Antibody recognition of a Panagrolaimus F-box protein

A phenylalanine on one strand of an F-box domain-containing protein from Panagrolaimus offered an antibody both an aromatic ring to lie against and a backbone open to hydrogen bonding. Lysines and glutamates were scattered around it. All structures and binding changes described here were computed predictions, not measurements.

The target sequence: MSNPRTFVRVPLSDFPTDVLKWIKINANPKMLFKLMKCCKYFQDFPEFPFFVVKQFCTIEHWFFETLDGKFLTYKGEQEFEKINKNLWITDILAINGQANIFSSVFPKIAVCEARKLSFSCQKLSFDEFKFLTCSGNVKYLDITKTFINHENGDPVYIDSILKCVPNVEIFKW

The starting antibody Fv: VH: QVQLLESGAELARPGASVKLSCKASGYTNTFAWVQWVRQRPGQGLEWIGAILLADGYTRYSQKFKGKATLTADTSSSTASMQLSSLASEDSAVYYCARSFHLLDYWGQGTSVTVSS VL: DIQMTQSPSSLSASLGGKVTITCKANQDINNNLAWYQHKPGKGPRLLIYYASSLQSGISSRFSGSGSGRDYSFSISNLEPEDAATYYCLQASNAPRTFGGGTKLEIK

Predicted complex (target, then binder):
């Protein structure tokens, strides 16, 4: 058991059974995110579709840090592909150590609220970058040796990148 | 390869403070932790704490809060640990190690001797 | 905190032999366990990570196994250079904690 005893009372709580069933089947990520912030029942529910982590890093070893502070280590992309749940990243996303692996990682990211983003030797589209930065939470951005281009291949200039990270405090490029 | 260059041995009197340094070379990604571990004579390894080189964020073992203070100079890739109010039980070899998750590379150790 | 119980605390073995060292955690650490070699005057050296994965540049004479709470480390075809103290480390939870160490002597 990964949660030692989070006292969530939602099964004995205010939601009618029909509403809970509808939420389990139909809620989109934004709705689930709001419910998760309001009620821990949805974090602990067995059918919850997200793997919520504080950090995901590919530097030297592929690993996650869970919300309860545990680390889960993987040997690389092959073992990462076996993960059935989409990722919800709350603090750190670091894709480093191996060039050009971003395209295999990005499809598994459903929600990115990271405050620290670090990409080294990667290629991203501007749409992908906007998705990863849309929370407005990014305070640390390192895109050293990383290319961000429009889908058509046109370059994205630094002013457009900075507009995506209005609260950045440390920027490396 | 990654190298960690530690400051030299220290001899101190009880009640004094010492500052140990650890300079990382051979890698360029400042999104790394420098972790500190000590070994007292005849004993095993004890984790003290860690500092993120990128922004100086620290984590401490509860045992070492108030004893150890970690700082970082991002421009030189140097982490430092200050040990305060030294006592004889603080005599040990102190290691720094670079980490993203595991303590992959270690320094050679810095000896601190506290004598009356 | 996660406690790591490492056994034995010391052992002696002959050249060319095999030794096995164990670490037991007081809770599940999900293979987040590493093994280190430590020689006097040097920093520890990472040998095995993720319970069974061999670190780059380390001889295949070293191996690790286990899961859950119970982990083992072995050295085969012992060489004189294997005389050292060996430690396990759990990296599942902060604070990171080491086993008590195993001093290996080669006869």
């Amino acid at each position: 058991m990964s949660n030692p005893r989070t006292f969530v009372r939602v099964p004995l709580s205010d939601f009618p059974t029909d509403v809970l069933k509808w939420i389990k089947i139909n809620a989109n990520p934004k709705m689930l995110f709001k419910l998760m912030k309001c009620c821990k029942y949805f974090q602990d529910f067995p059918e919850f579709p997200f793997f919520v982590v504080k950090q995901f890093c590919t530097i030297e070893h592929w690993f996650f840090e869970t919300l309860d502070g545990k680390f889960l280590t993987y040997k690389g992309e092959q073992e990462f592909e076996k993960i059935n749940k989409n990722l919800w990243i709350t603090d750190i996303l670091a894709i480093n150590g191996q060039a050009n692996i971003f395209s295999s990682v990005f499809p598994k990211i459903a929600v990115c609220e990271a405050r620290k983003l670090s990409f080294s030797c990667q290629k991203l589209s501007f749409d992908e970058f906007k998705f990863l930065t849309c929370s407005g939470n990014v305070k640390y951005l390192d895109i050293t040796k990383t290319f961000i281009n429009h889908e058509n291949g046109d370059p994205v200039y630094i002013d457009s990148i900075l507009k995506c990270v209005p609260n950045v405090e440390i920027f490396k490029w | 390869q990654v190298q960690l260059l530690e400051s030299g041995a220290e001899l101190a009197r009880p009640g004094a403070s010492v500052k140990l340094s650890c300079k990382a070379s051979g890698y360029t990604n400042t999104f790394a932790w420098v972790q500190w571990v000590r070994q007292r004579p005849g004993q095993g390894l004890e984790w003290i704490g860690a500092i993120l080189l990128a922004d100086g964020y620290t984590r401490y073992s509860q045992k070492f809060k108030g004893k150890a203070t970690l700082t970082a100079d991002t421009s030189s890739s140097t982490a430092s640990m200050q040990l305060s109010s030294l006592a004889s039980e603080d005599s040990a070899v102190y290691y720094c190690a670079r980490s993203f998750h595991l303590l992959d590379y270690w320094g050679q150790g810095t000896s601190v001797t506290v004598s009356s | 905190d996660i406690q790591m119980t490492q056994s034995p605390s010391s052992l002696s073995a002959s050249l060319g032999g095999k030794v096995t060292i164990t670490c037991k955690a007081n809770q599940d650490i999900n293979n987040n366990l590493a093994w280190y070699q430590h020689k006097p005057g040097k920093g520890p050296r990472l040998l095995i990570y993720y319970a069974s994965s061999l670190q780059s540049g380390i001889s295949s004479r070293f191996s690790g196994s286990g899961s859950g709470r119970d982990y083992s480390f072995s050295i085969s075809n012992l060489e004189p250079e294997d005389a050292a103290t060996y430690y396990c480390l759990q990296a599942s939870n902060a604070p990171r904690t080491f086993g008590g160490g195993t001093k290996l002597e080669i006869k």

Numbering runs sequentially along each chain. Antibody residues are marked VH or VL, and all others, including that phenylalanine, Phe71, belong to the target. Each variant was compared with the template, the best design up to that point.

Glutamate in place of VL Asn32, in CDR-L1, came out far ahead in the prediction and was kept. The asparagine had hydrogen-bonded to Thr73 and the Phe71 backbone. Glutamate lay along Phe71, Leu72 and Thr73, bonding to both the side chain and backbone of the threonine. Its longer reach probably brought a strong acceptor within range of the strand's donors.

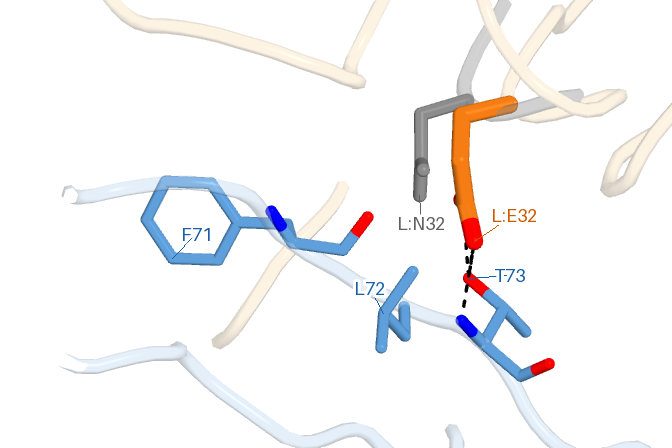
Glutamate (orange) in place of VL Asn32 (gray), with target Phe71, Leu72 and Thr73 (blue). Only one of the repeated predictions is pictured each time, with dashes for its possible hydrogen bonds; the description keeps to bonds found in a majority of the models.

A variant with asparagine in place of VH Leu52 and serine in place of VL Asn93 scored far below the template. The leucine had rested against Lys116, while VL Asn93 grazed Gly69 and Lys70. No reliable complex emerged. Losing nonpolar contact with Lys116 may have mattered, but neither substitution was tested alone.

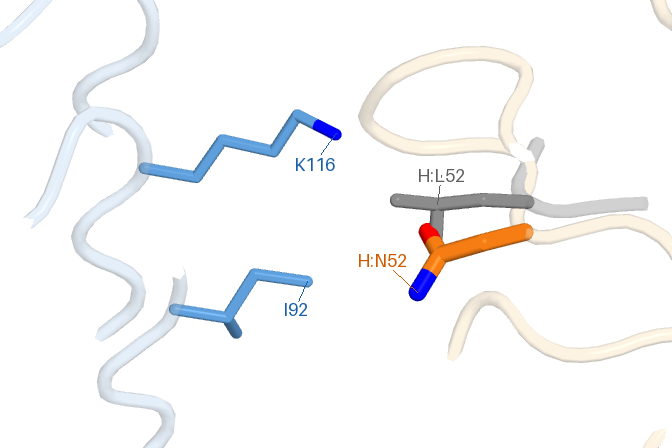
Asparagine in place of VH Leu52, overlaid on the template's pose near target Ile92 and Lys116.

With phenylalanine in place of VL Ser92 and valine in place of VL Asn93, the antibody was predicted to bind more tightly, and both entered the template. The backbone hydrogen bond from VL position 92 to Phe71 persisted, and both new CDR-L3 side chains settled against Lys70, whose hydrocarbon stem plausibly suited nonpolar neighbours.

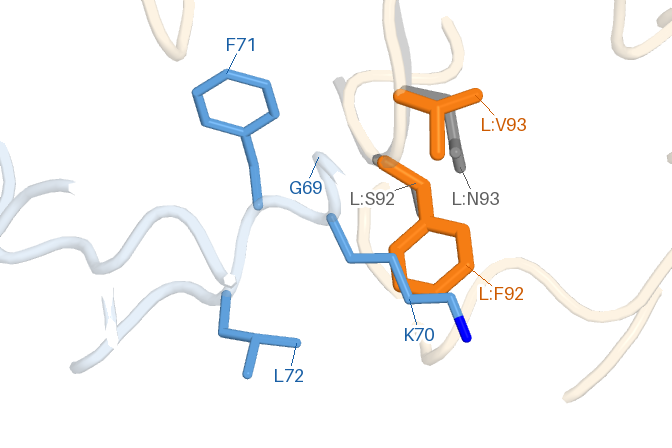
Phenylalanine and valine in place of VL Ser92 and Asn93, beside target Gly69 through Leu72.

Asparagine in place of VL Tyr50, together with isoleucine in place of VL Arg96, fell far behind in the prediction. The tyrosine had covered Thr73 and the arginine had leaned on Phe71. The variant could not be placed with confidence, so lost support for this strand was only a possible explanation.

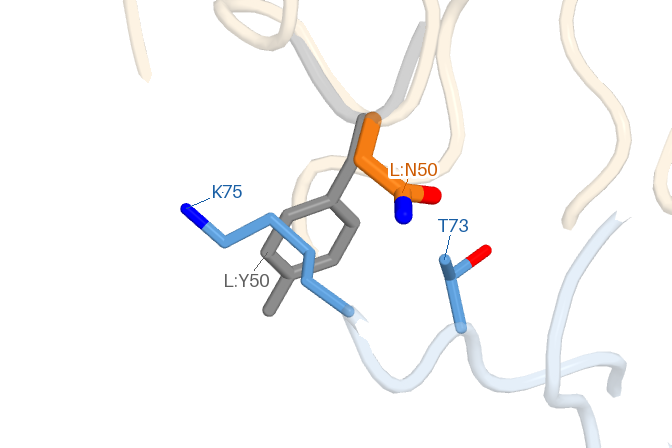
Asparagine in place of VL Tyr50, overlaid on the template's pose near target Thr73 and Lys75.

Lysine in place of VH Ser99, in CDR-H3, scored far below the template. Serine had hydrogen-bonded to Glu60, and although lysine offered a complementary charge, no dependable binding geometry resulted. The position may have lacked room for a long side chain.

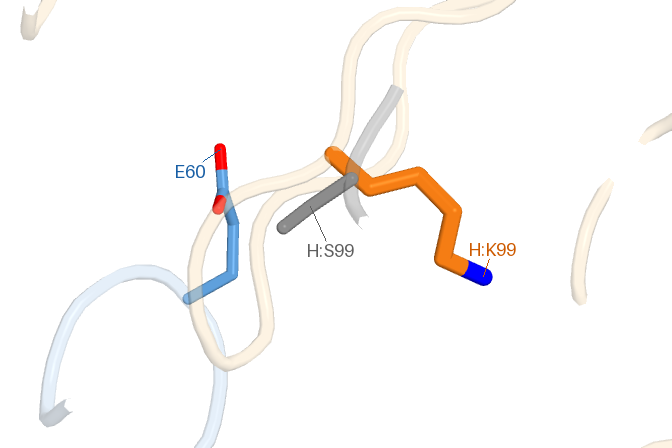
Lysine in place of VH Ser99, overlaid on the template's pose near target Glu60.

Lysine in place of VH Arg98 left predicted binding about the same and was not adopted. Arginine had formed a salt bridge with Glu60, whereas lysine made no lasting contact with the target. That bridge apparently contributed little.

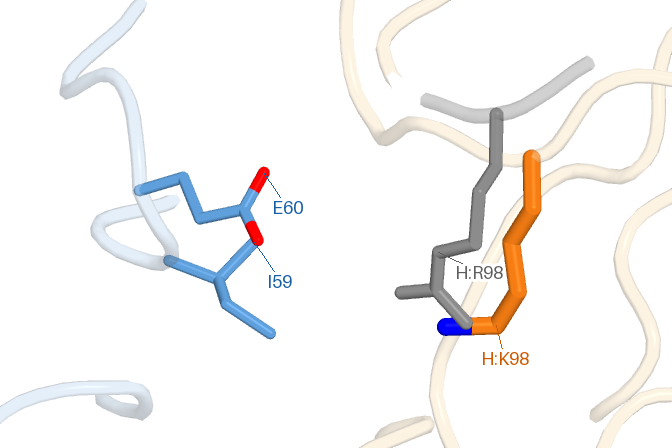
Lysine in place of VH Arg98, with target Ile59 and Glu60.

The variant carrying aspartate in place of VL Glu32 and lysine in place of VL Arg96 was predicted to bind far more weakly. Aspartate only brushed Phe71 and Thr73, losing the hydrogen bonds to the threonine, and lysine gave up the arginine's contact with Phe71. VH His101 also lost its bond to Thr73. Since both charges were preserved, reach and shape seemed decisive, though the two effects could not be separated.

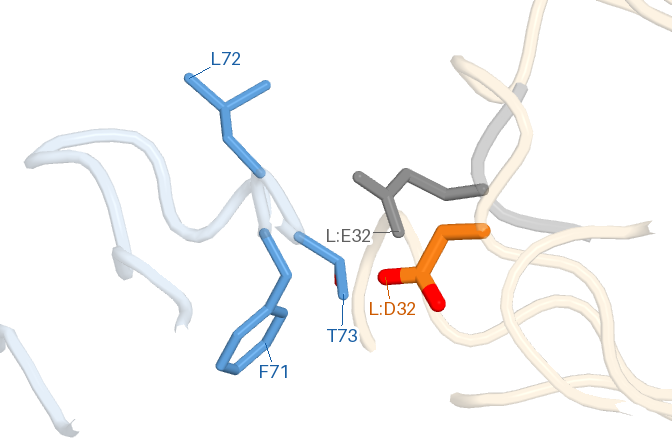
Aspartate in place of VL Glu32, with target Phe71, Leu72 and Thr73.

Tyrosines in place of VH Asn29 and VL Ala94 scored above the template and were carried forward. VH Tyr29 stayed against Ile59 and Asn96 but lacked the former hydrogen bond to Asn96. VL Tyr94 reached Phe71, whereas alanine had merely skimmed Gly69. Added aromatic packing may have outweighed contacts lost elsewhere, but the gain belonged to the pair.

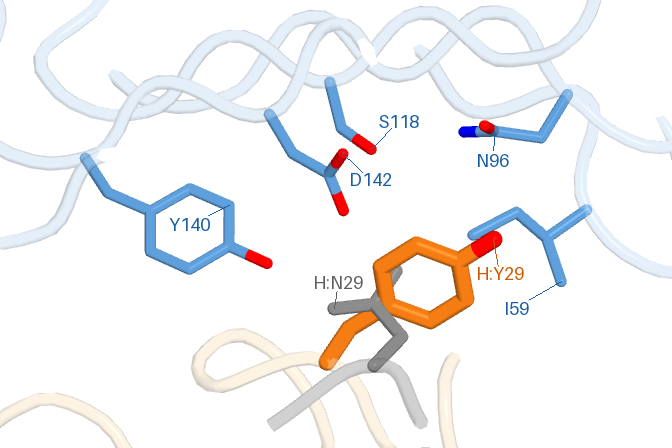
Tyrosine in place of VH Asn29, with the earlier antibody overlaid on the new pose, near target Ile59, Asn96 and Ser118.

Histidine in place of VH Tyr29 came out level in the prediction, so tyrosine stayed. Histidine still touched Ile59 and formed hydrogen bonds to Asn96 and Ser118. Such bonds may have done little more than replace those made with water.

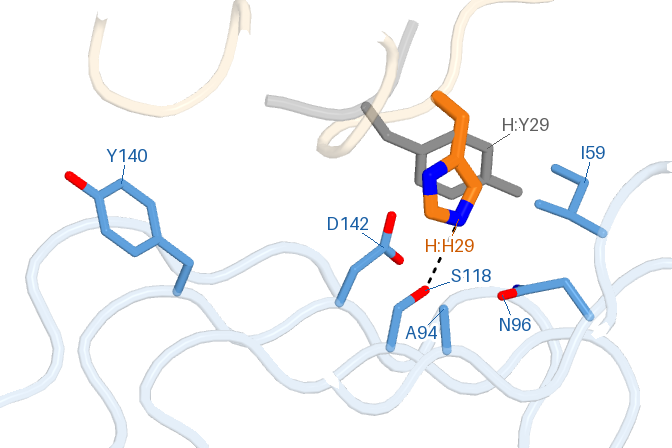
Histidine in place of VH Tyr29, with target Ile59, Asn96 and Ser118.

Tyrosine in place of VL Phe92 scored on a par with the template, which was retained. Both rings lay against Lys70 and preserved the backbone bond to Phe71. The added hydroxyl found no evident partner.

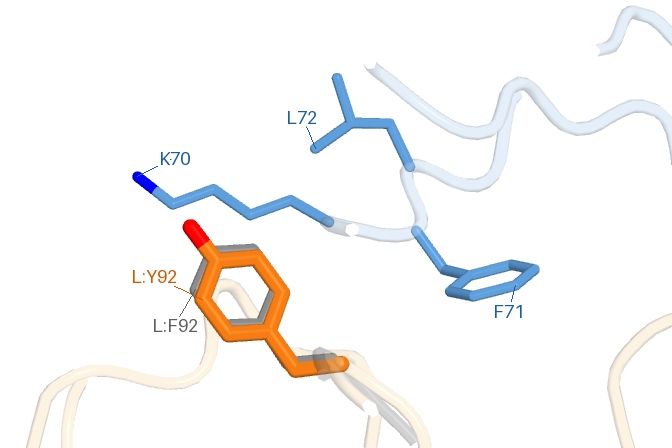
Tyrosine in place of VL Phe92, with target Lys70, Phe71 and Leu72.

With valine in place of VH Ala54, in CDR-H2, the variant was predicted to bind more tightly and became the template. Alanine had touched only Lys116 in the preceding template, while valine also met Tyr140. The branched side chain probably filled space between the lysine stem and the aromatic ring.

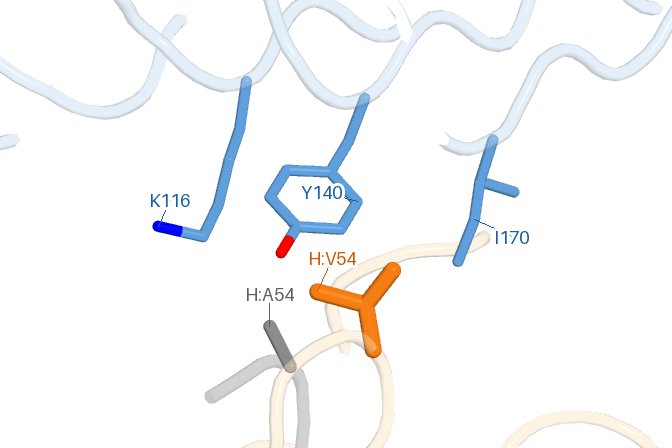
Valine in place of VH Ala54, with target Lys116, Tyr140 and Ile170.

Arginine in place of the framework residue VL Tyr49 made no clear difference to the prediction and was set aside. It maintained contact with His61 and added a salt bridge to Glu60, while VL Ser53 lost its hydrogen bond to Lys75. These changes may have cancelled, or the bridge may again have been worth little.

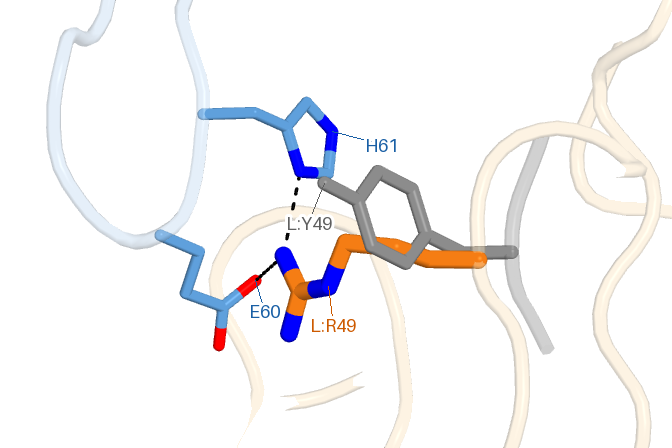
Arginine in place of VL Tyr49, with target Glu60 and His61.

Lysine in place of VH Leu102, combined with tryptophan in place of VL Tyr94, came out behind in the prediction. Leucine had scarcely reached His61, whereas lysine pressed against it and paired with Glu60. Tryptophan stayed on Phe71. Elsewhere, VH Tyr29 lost its contacts with Gly97 and Ser120, and VH Thr30 its packing against Asp142, suggesting that one or both larger residues had shifted the fit of CDR-H1.

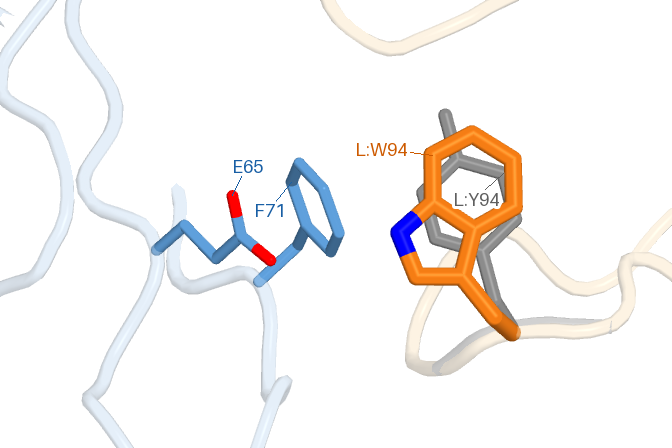
Tryptophan in place of VL Tyr94, with target Glu65 and Phe71.

Serine in place of VH Tyr29 and isoleucine in place of VL Val93 together scored about even with the template, and neither was kept. Tyrosine had contacted Ile59, Asn96 and Ser120 and bonded to the Gly97 backbone, while serine only grazed Ile59 and Asn96. Isoleucine, like valine, rested on Lys70. Unless isoleucine masked a loss, the ring at VH position 29 was dispensable.

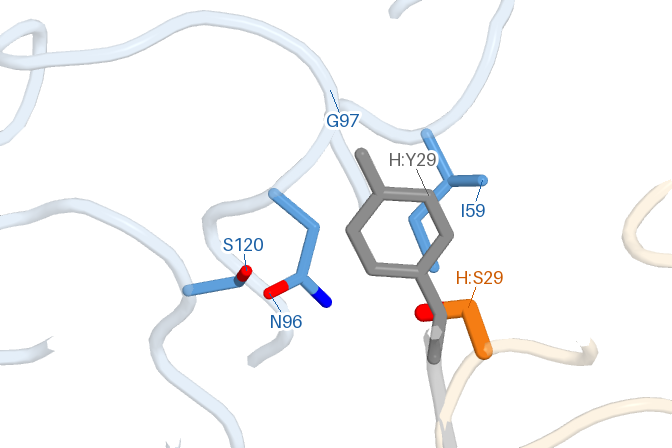
Serine in place of VH Tyr29, with target Ile59, Asn96, Gly97 and Ser120.

With histidine in place of VL Gln55 and tryptophan in place of VL Phe92, predicted binding was essentially unchanged, and the template stood. Histidine lost the glutamine's hydrogen bond to His61. Tryptophan kept the backbone bond to Phe71 and spread from Lys70 onto Phe71 and Leu72. The effects may have been offsetting, or both small.

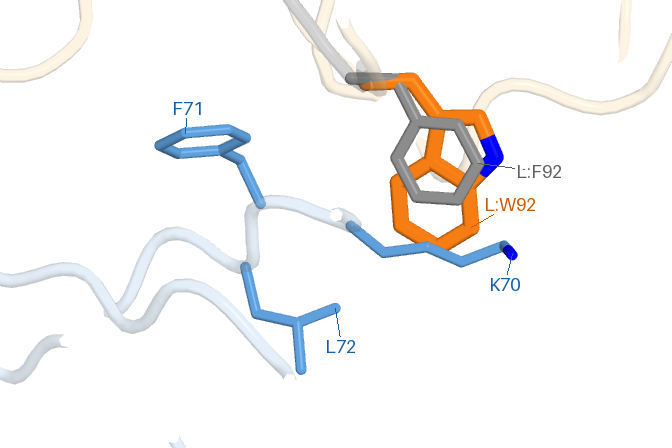
Tryptophan in place of VL Phe92, with target Lys70, Phe71 and Leu72.

The best design was therefore the template that had acquired VH Val54, alongside VH Tyr29 and VL Glu32, Phe92, Val93 and Tyr94. It came out far ahead of the starting antibody in the prediction.

Its sequence: VH: QVQLLESGAELARPGASVKLSCKASGYTYTFAWVQWVRQRPGQGLEWIGAILLVDGYTRYSQKFKGKATLTADTSSSTASMQLSSLASEDSAVYYCARSFHLLDYWGQGTSVTVSS VL: DIQMTQSPSSLSASLGGKVTITCKANQDINNELAWYQHKPGKGPRLLIYYASSLQSGISSRFSGSGSGRDYSFSISNLEPEDAATYYCLQAFVYPRTFGGGTKLEIK

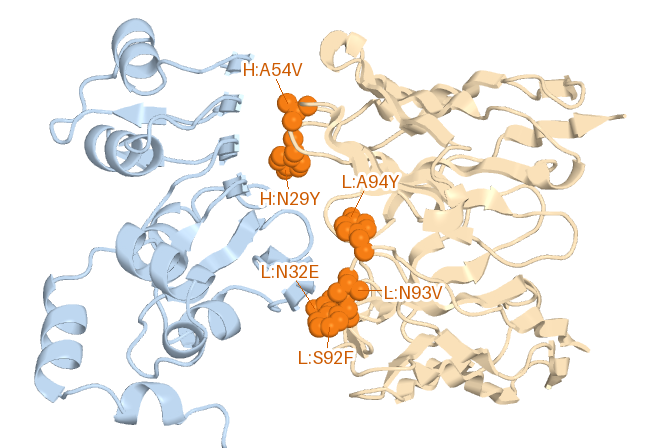
The final complex, with the target pale blue, the antibody pale orange and side chains differing from the start as orange spheres.

Above all, the predictions favored a close fit along the strand from Lys70 to Thr73. This meant a glutamate at VL position 32 to reach Thr73, an aromatic ring at VL 92 and a branched nonpolar residue at VL 93 against Lys70, and VL Tyr94 and Arg96 on Phe71. Around Lys116 and Tyr140 they favored nonpolar packing by VH Val54, beside the retained VH Phe31 and Leu52. VH position 29 tolerated varied side chains.

The predictions disfavored lysine at VH position 99, and also the paired substitutions that shortened VL Glu32, Tyr50 or Arg96, made VH Leu52 polar, or enlarged VH Leu102 and VL Tyr94 together. Added salt bridges to Glu60 brought no net predicted gain, so side-chain length and fit appeared to count for more than extra charge pairing.